# Substitutions in a minibinder against ZapA

The target is cell division protein ZapA from Secundilactobacillus.

Target sequence: MDNTKKKPQPARRRFKAVIDGQSYTIVGNQTEAHMRAVTELMNQQLAQLKKLAPDMSKEEASILLAFNAISDQLEKTEAYDQLKKQDQDDEAK

Starting binder sequence: SYEELEEIAVGLFMAIMETSSETDEELAKGNPDLDRIKELLDELRQLNAAFVITIIKMFEENN

Predicted starting complex, target first:
């Protein structure tokens, strides 16, 4: 009866990421090579935002990053829905 | 504090980018795992919500 799920604590790794010239300590369970790749992608997105609006505040940039992330999520959800519909149609054959 | 919230926000956005990349990888396969894609999309939804909340808290700390 006592079916308690206990979530194990992931191994702690500290990675120092330089984002837009500032250093942040990121805690996670990923390799250094992986975290470096993600850091590069984040810097690319921030650079694009600064190109479009050079006077943008950090807060404004953060909202735009969130807007783009949500837009991306919706786009991927649509792709998933199309795959799910196609898979259901194939099962009916 | 603002600095603690900023570090959390950066970590959340990096996790969002990682999860989005994993979703793209799966979507591009010849035989995508639909259950895995659903798990990744659910994770993206949770990460995006946490990211927005953290940004709002940063605005409150800075004002």
């Amino acid at each position: 009866m006592d079916n308690t799920k206990k979530k194990p604590q992931p191994a702690r790794r500290r990675f120092k990421a330089v984002i837009d010239g500032q250093s942040y300590t990121i805690v996670g369970n990923q390799t250094e090579a992986h975290m470096r790749a993600v850091t590069e992608l984040m810097n690319q997105q921030l650079a694009q935002l600064k190109k479009l609006a050079p006077d943008m505040s950090k807060e404004e940039a953060s909202i735009l990053l969130a807007f783009n992330a949500i837009s991306d999520q919706l786009e991927k959800t649509e792709a998933y829905d199309q795959l799910k519909k196609q898979d259901q149609d194939d099962e009916a054959k | 504090s603002y600095e603690e919230l900023e570090e959390i926000a950066v970590g959340l956005f990096m996790a969002i980018m990682e999860t989005s990349s994993e979703t793209d990888e799966e979507l591009a396969k010849g035989n995508p795992d639909l259950d895995r894609i659903k798990e990744l999309l659910d994770e993206l939804r949770q990460l995006n919500a946490a990211f927005v909340i953290t940004i709002i808290k940063m605005f409150e700390e800075n004002n």

All structures here, and all verdicts on whether binding rises, falls or holds, are computed rather than measured.

## 1. Met17 to Ala, Leu41 to His

Problem: In the starting binder, our first working design, Met17 touches target Leu41 and Met42, while the binder's own Leu41 meets target Lys76, Thr77 and Tyr80. Do these substitutions give better predicted binding?

Solution: No, far worse. No reliable complex emerges. Lost hydrophobic packing on both binder helices is a plausible cause, but neither substitution is isolated.

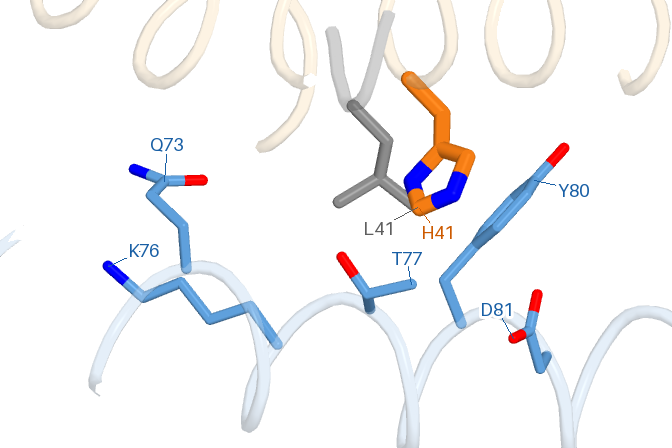
Binder Leu41 to His near target Lys76, Thr77 and Tyr80, with the old side chain gray, the new orange and target residues blue. Here and below, any dashes link polar atoms that lie close in one sampled model; some don't hold up in repeat predictions, and the text doesn't count them.

## 2. Met17 to Phe, Leu34 to Tyr, Ile55 to His

Problem: Binder Met17 contacts target Leu41 and Met42, Leu34 meets target Tyr80 and Leu83, and Ile55 touches target Ser62. Does this variant gain or lose affinity?

Solution: It loses much of its predicted affinity. The three rings may fit poorly, though the binder's placement is too uncertain to tell.

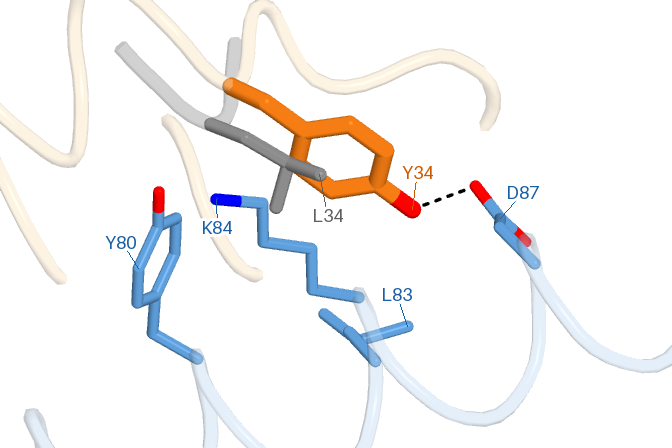
Binder Leu34 to Tyr near target Tyr80, Leu83 and Asp87.

## 3. Phe13 to Ile, Met17 to Arg

Problem: Binder Phe13 rests against target Met42, Gln45 and Leu65, and Met17 against target Leu41 and Met42. Does this pair weaken or strengthen the grip?

Solution: It weakens the predicted grip. Ile13 reaches only target Met42. Arg17 touches target Val38 and Met42 and hydrogen-bonds to Gln45, which apparently cannot offset losing a ring and putting charge on a hydrophobic patch.

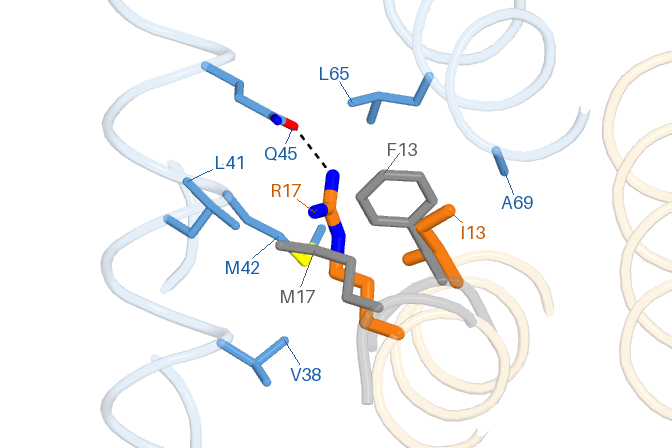
Binder Phe13 to Ile and Met17 to Arg near target Val38, Met42, Gln45 and Leu65.

## 4. Glu18 to Ile, Leu41 to Arg, Phe59 to Asp

Problem: Binder Glu18 hydrogen-bonds to target Gln30 and His34, Leu41 meets target Lys76, Thr77 and Tyr80, and Phe59 touches target Glu59 and Ile63. Is this variant bad news for binding?

Solution: Yes, predicted binding suffers badly. No dependable arrangement is found. Charge repulsion may contribute, with Arg41 near target Lys76 and Asp59 near target Glu59.

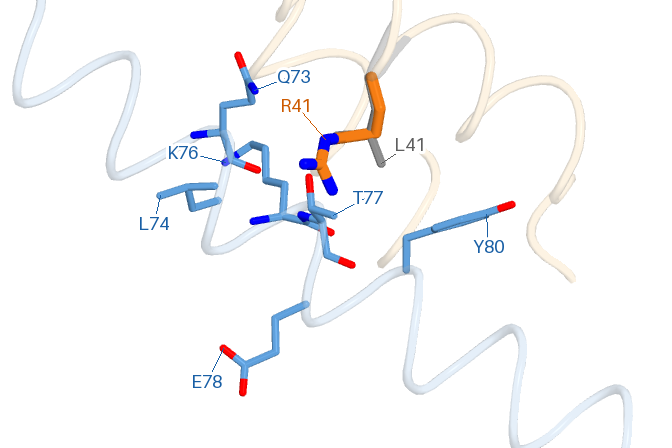
Binder Leu41 to Arg, overlaid on the earlier design's pose, near target Lys76, Thr77 and Tyr80.

## 5. Glu7 to Gln, Glu18 to Ile

Problem: Binder Glu7 only grazes target strand residues Tyr24, Thr25 and Ile26, while Glu18 hydrogen-bonds to target Gln30 and His34. Do these substitutions improve complementarity?

Solution: Yes, predicted binding improves, and both enter the working design. Gln7 touches target Thr25 and hydrogen-bonds to its backbone. Ile18 lies against target Gln30, His34 and Met35. Either could explain the gain, and Ile18 now seems an unlikely culprit in variant 4.

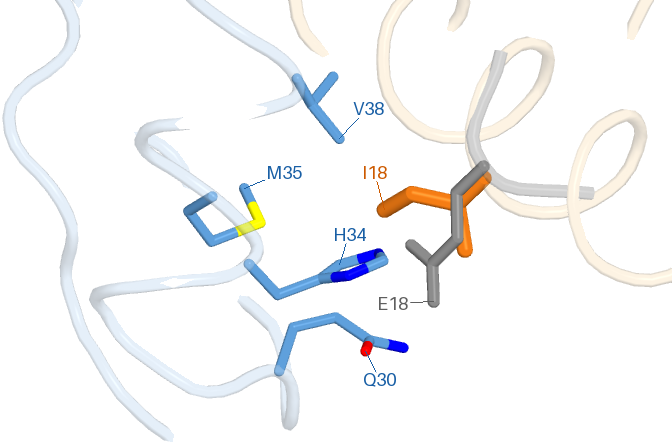
Binder Glu18 to Ile near target Gln30, His34 and Met35.

## 6. Gln7 to Phe, Leu41 to Tyr, Leu44 to Ile

Problem: Binder Gln7 bonds to target Thr25's backbone, Leu41 contacts target Lys76, Thr77 and Tyr80, and Leu44 skims target Gln73 and Lys76. Is this variant worse than the working design?

Solution: Yes, it is predicted to bind far worse, and cannot be placed reliably. Phenylalanine's side chain cannot make glutamine's hydrogen bond, and every variant replacing binder Leu41 has fared badly, though always alongside other substitutions.

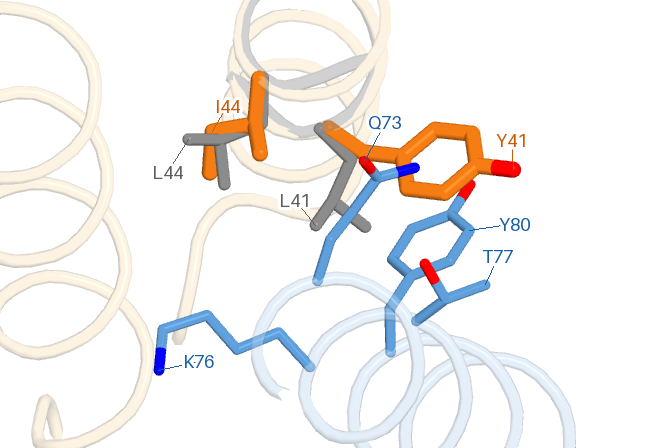
Binder Leu41 to Tyr and Leu44 to Ile, overlaid on the earlier design's pose, near target Gln73, Lys76 and Tyr80.

## 7. Glu6 to Asp

Problem: Binder Glu6 touches and hydrogen-bonds to target Tyr24. Does the binder bind better with aspartate?

Solution: Yes, predicted binding is better, and Asp6 is kept. It preserves those contacts and forms a salt bridge with target Lys58, as Glu6 does in the starting complex. The shorter side chain may hold its charge there more steadily.

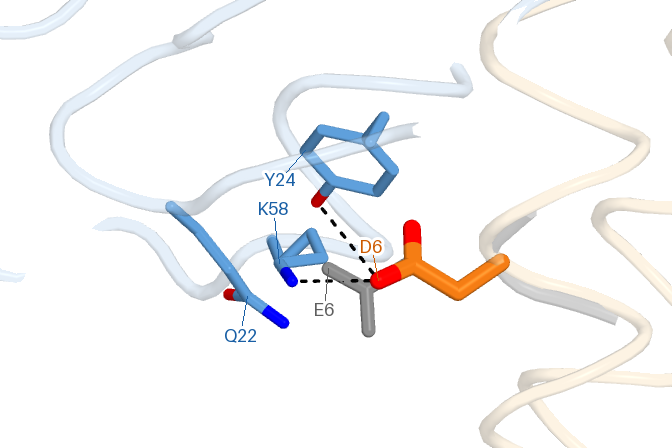
Binder Glu6 to Asp near target Tyr24 and Lys58.

## 8. Met17 to Leu

Problem: Binder Met17 now touches target Val38 and Met42. Does the leucine variant gain or lose affinity?

Solution: It gains predicted affinity and becomes the working design. Leu17 covers target Val38, Leu41 and Met42, and binder Phe13 regains contact with target Gln45. A branched, less flexible hydrophobic side chain probably fits this helical surface more snugly.

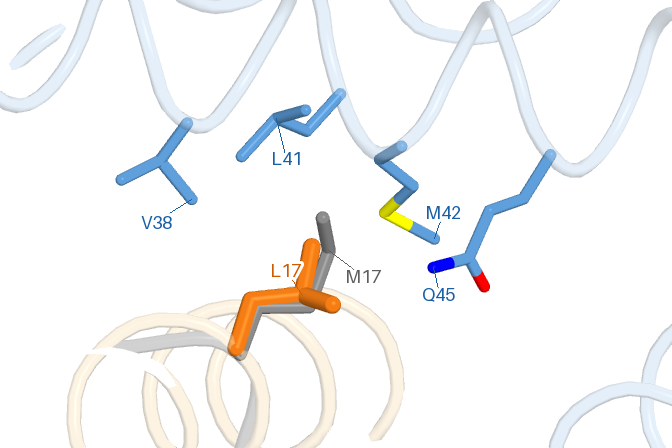
Binder Met17 to Leu near target Val38, Leu41 and Met42.

## 9. Lys38 to Glu

Problem: Binder Lys38 leans on target Tyr80. Does reversing its charge weaken or strengthen the grip?

Solution: Neither; the modelled grip is essentially unchanged, and Lys38 stays. Glu38 touches the same ring, suggesting that this contact depends little on charge.

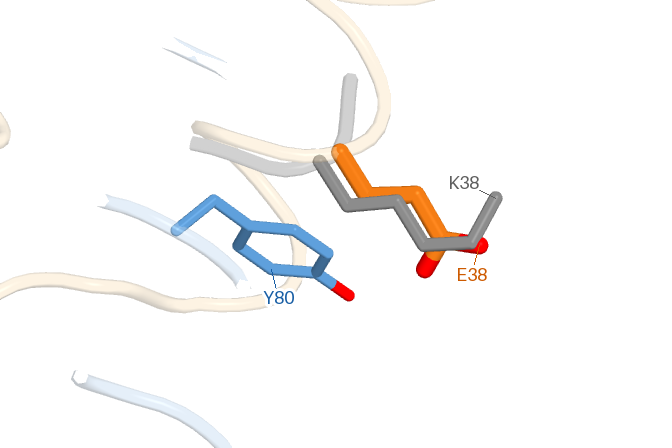
Binder Lys38 to Glu beside target Tyr80.

## 10. Phe13 to Tyr, Met14 to Phe, Phe59 to Ile

Problem: Binder Phe13 meets target Met42, Gln45 and Leu65. Met14 sits among target Ile19, Ile26, Met35, Val38 and Thr39, and Phe59 touches target Glu59 and Ile63. Is this trio bad news for binding?

Solution: No, good news: predicted binding rises, and all three are carried forward. Tyr13 keeps the ring's contacts and adds a hydrogen bond to target Gln45. Phe14 occupies the same pocket and also reaches target Met42. Ile59 touches only target Glu59, which loses its hydrogen bond to binder Asn62. The aromatic gains plausibly outweigh those losses, but the contributions cannot be separated.

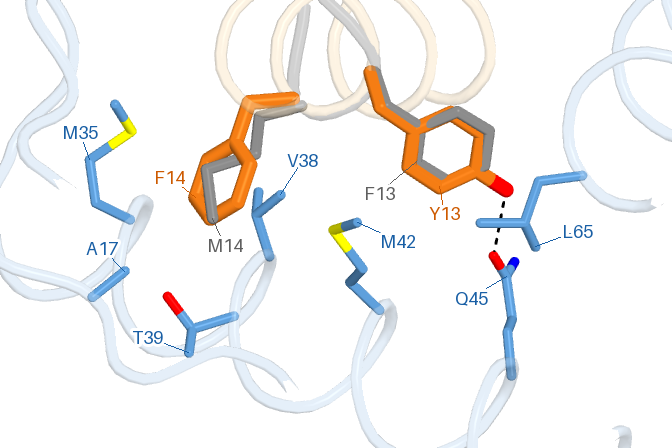
Binder Phe13 to Tyr and Met14 to Phe near target Met35, Val38, Met42 and Gln45.

## 11. Gln7 to Asn, Tyr13 to Glu

Problem: Binder Gln7 contacts target Tyr24 and Thr25, and Tyr13 contacts target Met42, Gln45 and Leu65. Do these substitutions improve complementarity?

Solution: No, computed binding worsens. Asn7 merely brushes target Tyr24, and Glu13 retains only target Met42. Both positions lose hydrogen bonds and packing, probably because the replacements lack reach.

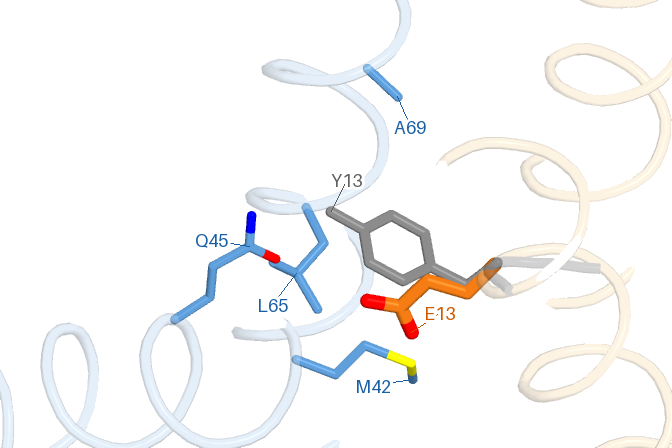
Binder Tyr13 to Glu near target Met42, Gln45 and Leu65.

## 12. Ile18 to Asp

Problem: Binder Ile18 now rests on target Gln30, His34 and Val38. Is the aspartate variant worse than the working design?

Solution: Yes, it is predicted to bind worse. Asp18 hydrogen-bonds to target His34 but gives up the packing, which appears more valuable here.

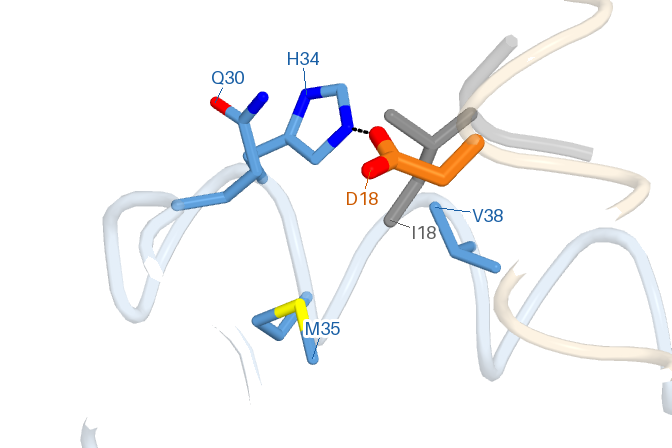
Binder Ile18 to Asp near target Gln30, His34 and Val38.

## 13. Leu17 to Tyr

Problem: Binder Leu17 covers target Val38, Leu41 and Met42. Does the binder bind better with tyrosine?

Solution: No, predicted binding is far worse. Tyr17 touches target Val38 and Leu41 but loses Met42, and binder Tyr13 stops packing against target Gln45. The ring is probably too bulky and disturbs its neighbour one helical turn away.

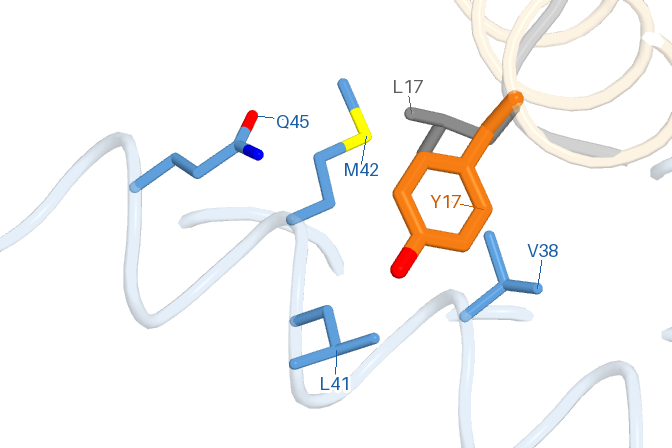
Binder Leu17 to Tyr near target Val38, Leu41, Met42 and Gln45.

## 14. Ser21 to Gly

Problem: Binder Ser21, in the first helix, has no lasting contact with the target. Does the glycine variant gain or lose affinity?

Solution: Neither; predicted affinity is conserved, and Ser21 stays. Gly21 also makes no consistent contact, which likely explains the tolerance.

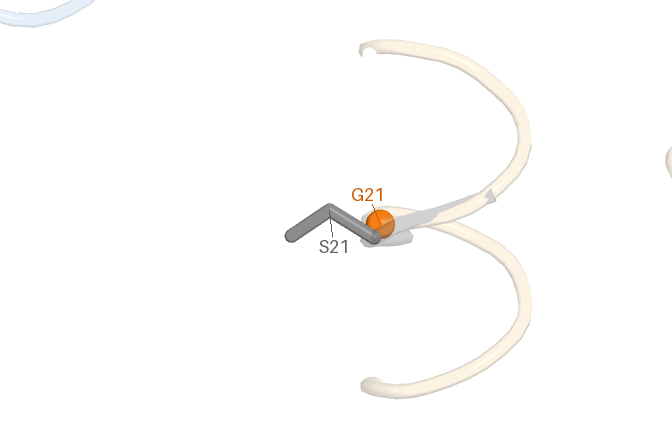
Binder Ser21 to Gly, with no target residue close enough to draw.

## 15. Leu44 to Asp

Problem: Binder Leu44 lightly brushes target Gln73 and Lys76. Does aspartate weaken or strengthen the grip?

Solution: Neither; the predicted grip is about the same, and Leu44 stays. Asp44 lies against target Gln73, and hydrogen bonds appear from binder Ser20 to target Lys76 and from binder Leu41's backbone to target Gln73. The contacts do not explain why no gain follows.

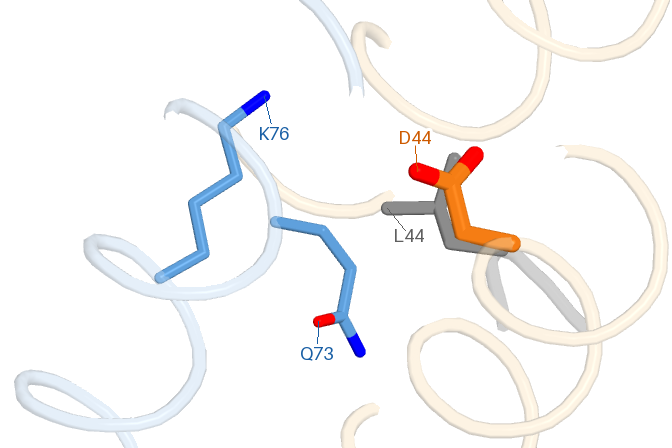
Binder Leu44 to Asp near target Gln73 and Lys76.

## 16. Phe14 to Pro

Problem: Binder Phe14 nestles among target Ile19, Ile26, Met35, Val38, Thr39 and Met42. Is proline bad news for binding?

Solution: Yes, predicted binding suffers greatly. Pro14 reaches only target Val38 and Met42, and binder Gln7 loses its packing against target Thr25. Proline probably leaves the pocket underfilled and, lacking a backbone amide hydrogen, may distort the helix.

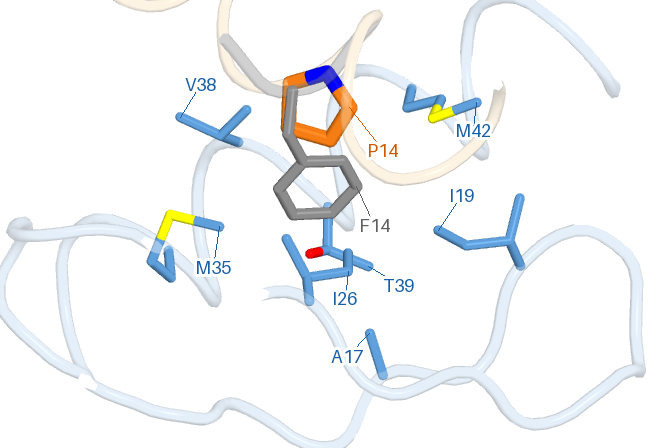
Binder Phe14 to Pro near target Ile19, Ile26, Val38 and Met42.

## What the target wants from a binder

The best design is variant 10, predicted to bind far better than the start. It carries Asp6, Gln7, Tyr13, Phe14, Leu17, Ile18 and Ile59.

Final binder sequence: SYEELDQIAVGLYFAILITSSETDEELAKGNPDLDRIKELLDELRQLNAAFVITIIKMIEENN

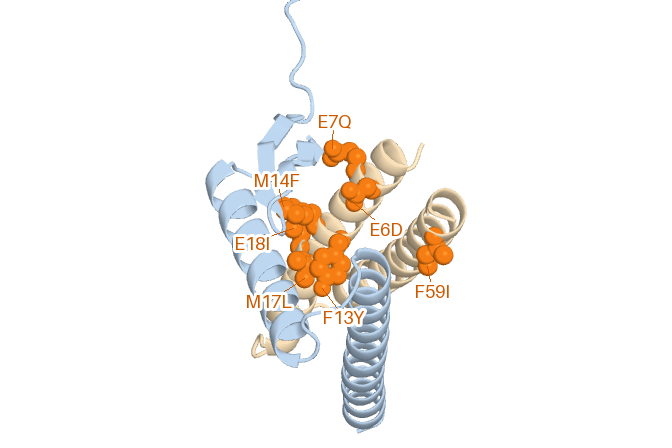
The whole final complex, with the target pale blue, the binder pale orange and side chains that differ from the start as orange spheres.

The predictions favor a largely hydrophobic face on the binder's first helix, set against the surface around target Val38 and Met42. That means aromatic rings at binder positions 13 and 14, leucine at 17 and isoleucine at 18. Well-placed polar contacts accompany it: Asp6 with target Tyr24 and Lys58, Gln7 with target Thr25's backbone, and Tyr13 with target Gln45.

On the second helix, they favor keeping binder Leu41 against target Lys76, Thr77 and Tyr80, although that evidence comes only from combined substitutions. Binder positions 21, 38 and 44 tolerate the single substitutions tried. For predicted binding, avoid proline at 14, tyrosine at 17, aspartate at 18 and, less certainly, removing the ring at 13. A new hydrogen bond is unlikely to help if it costs good packing.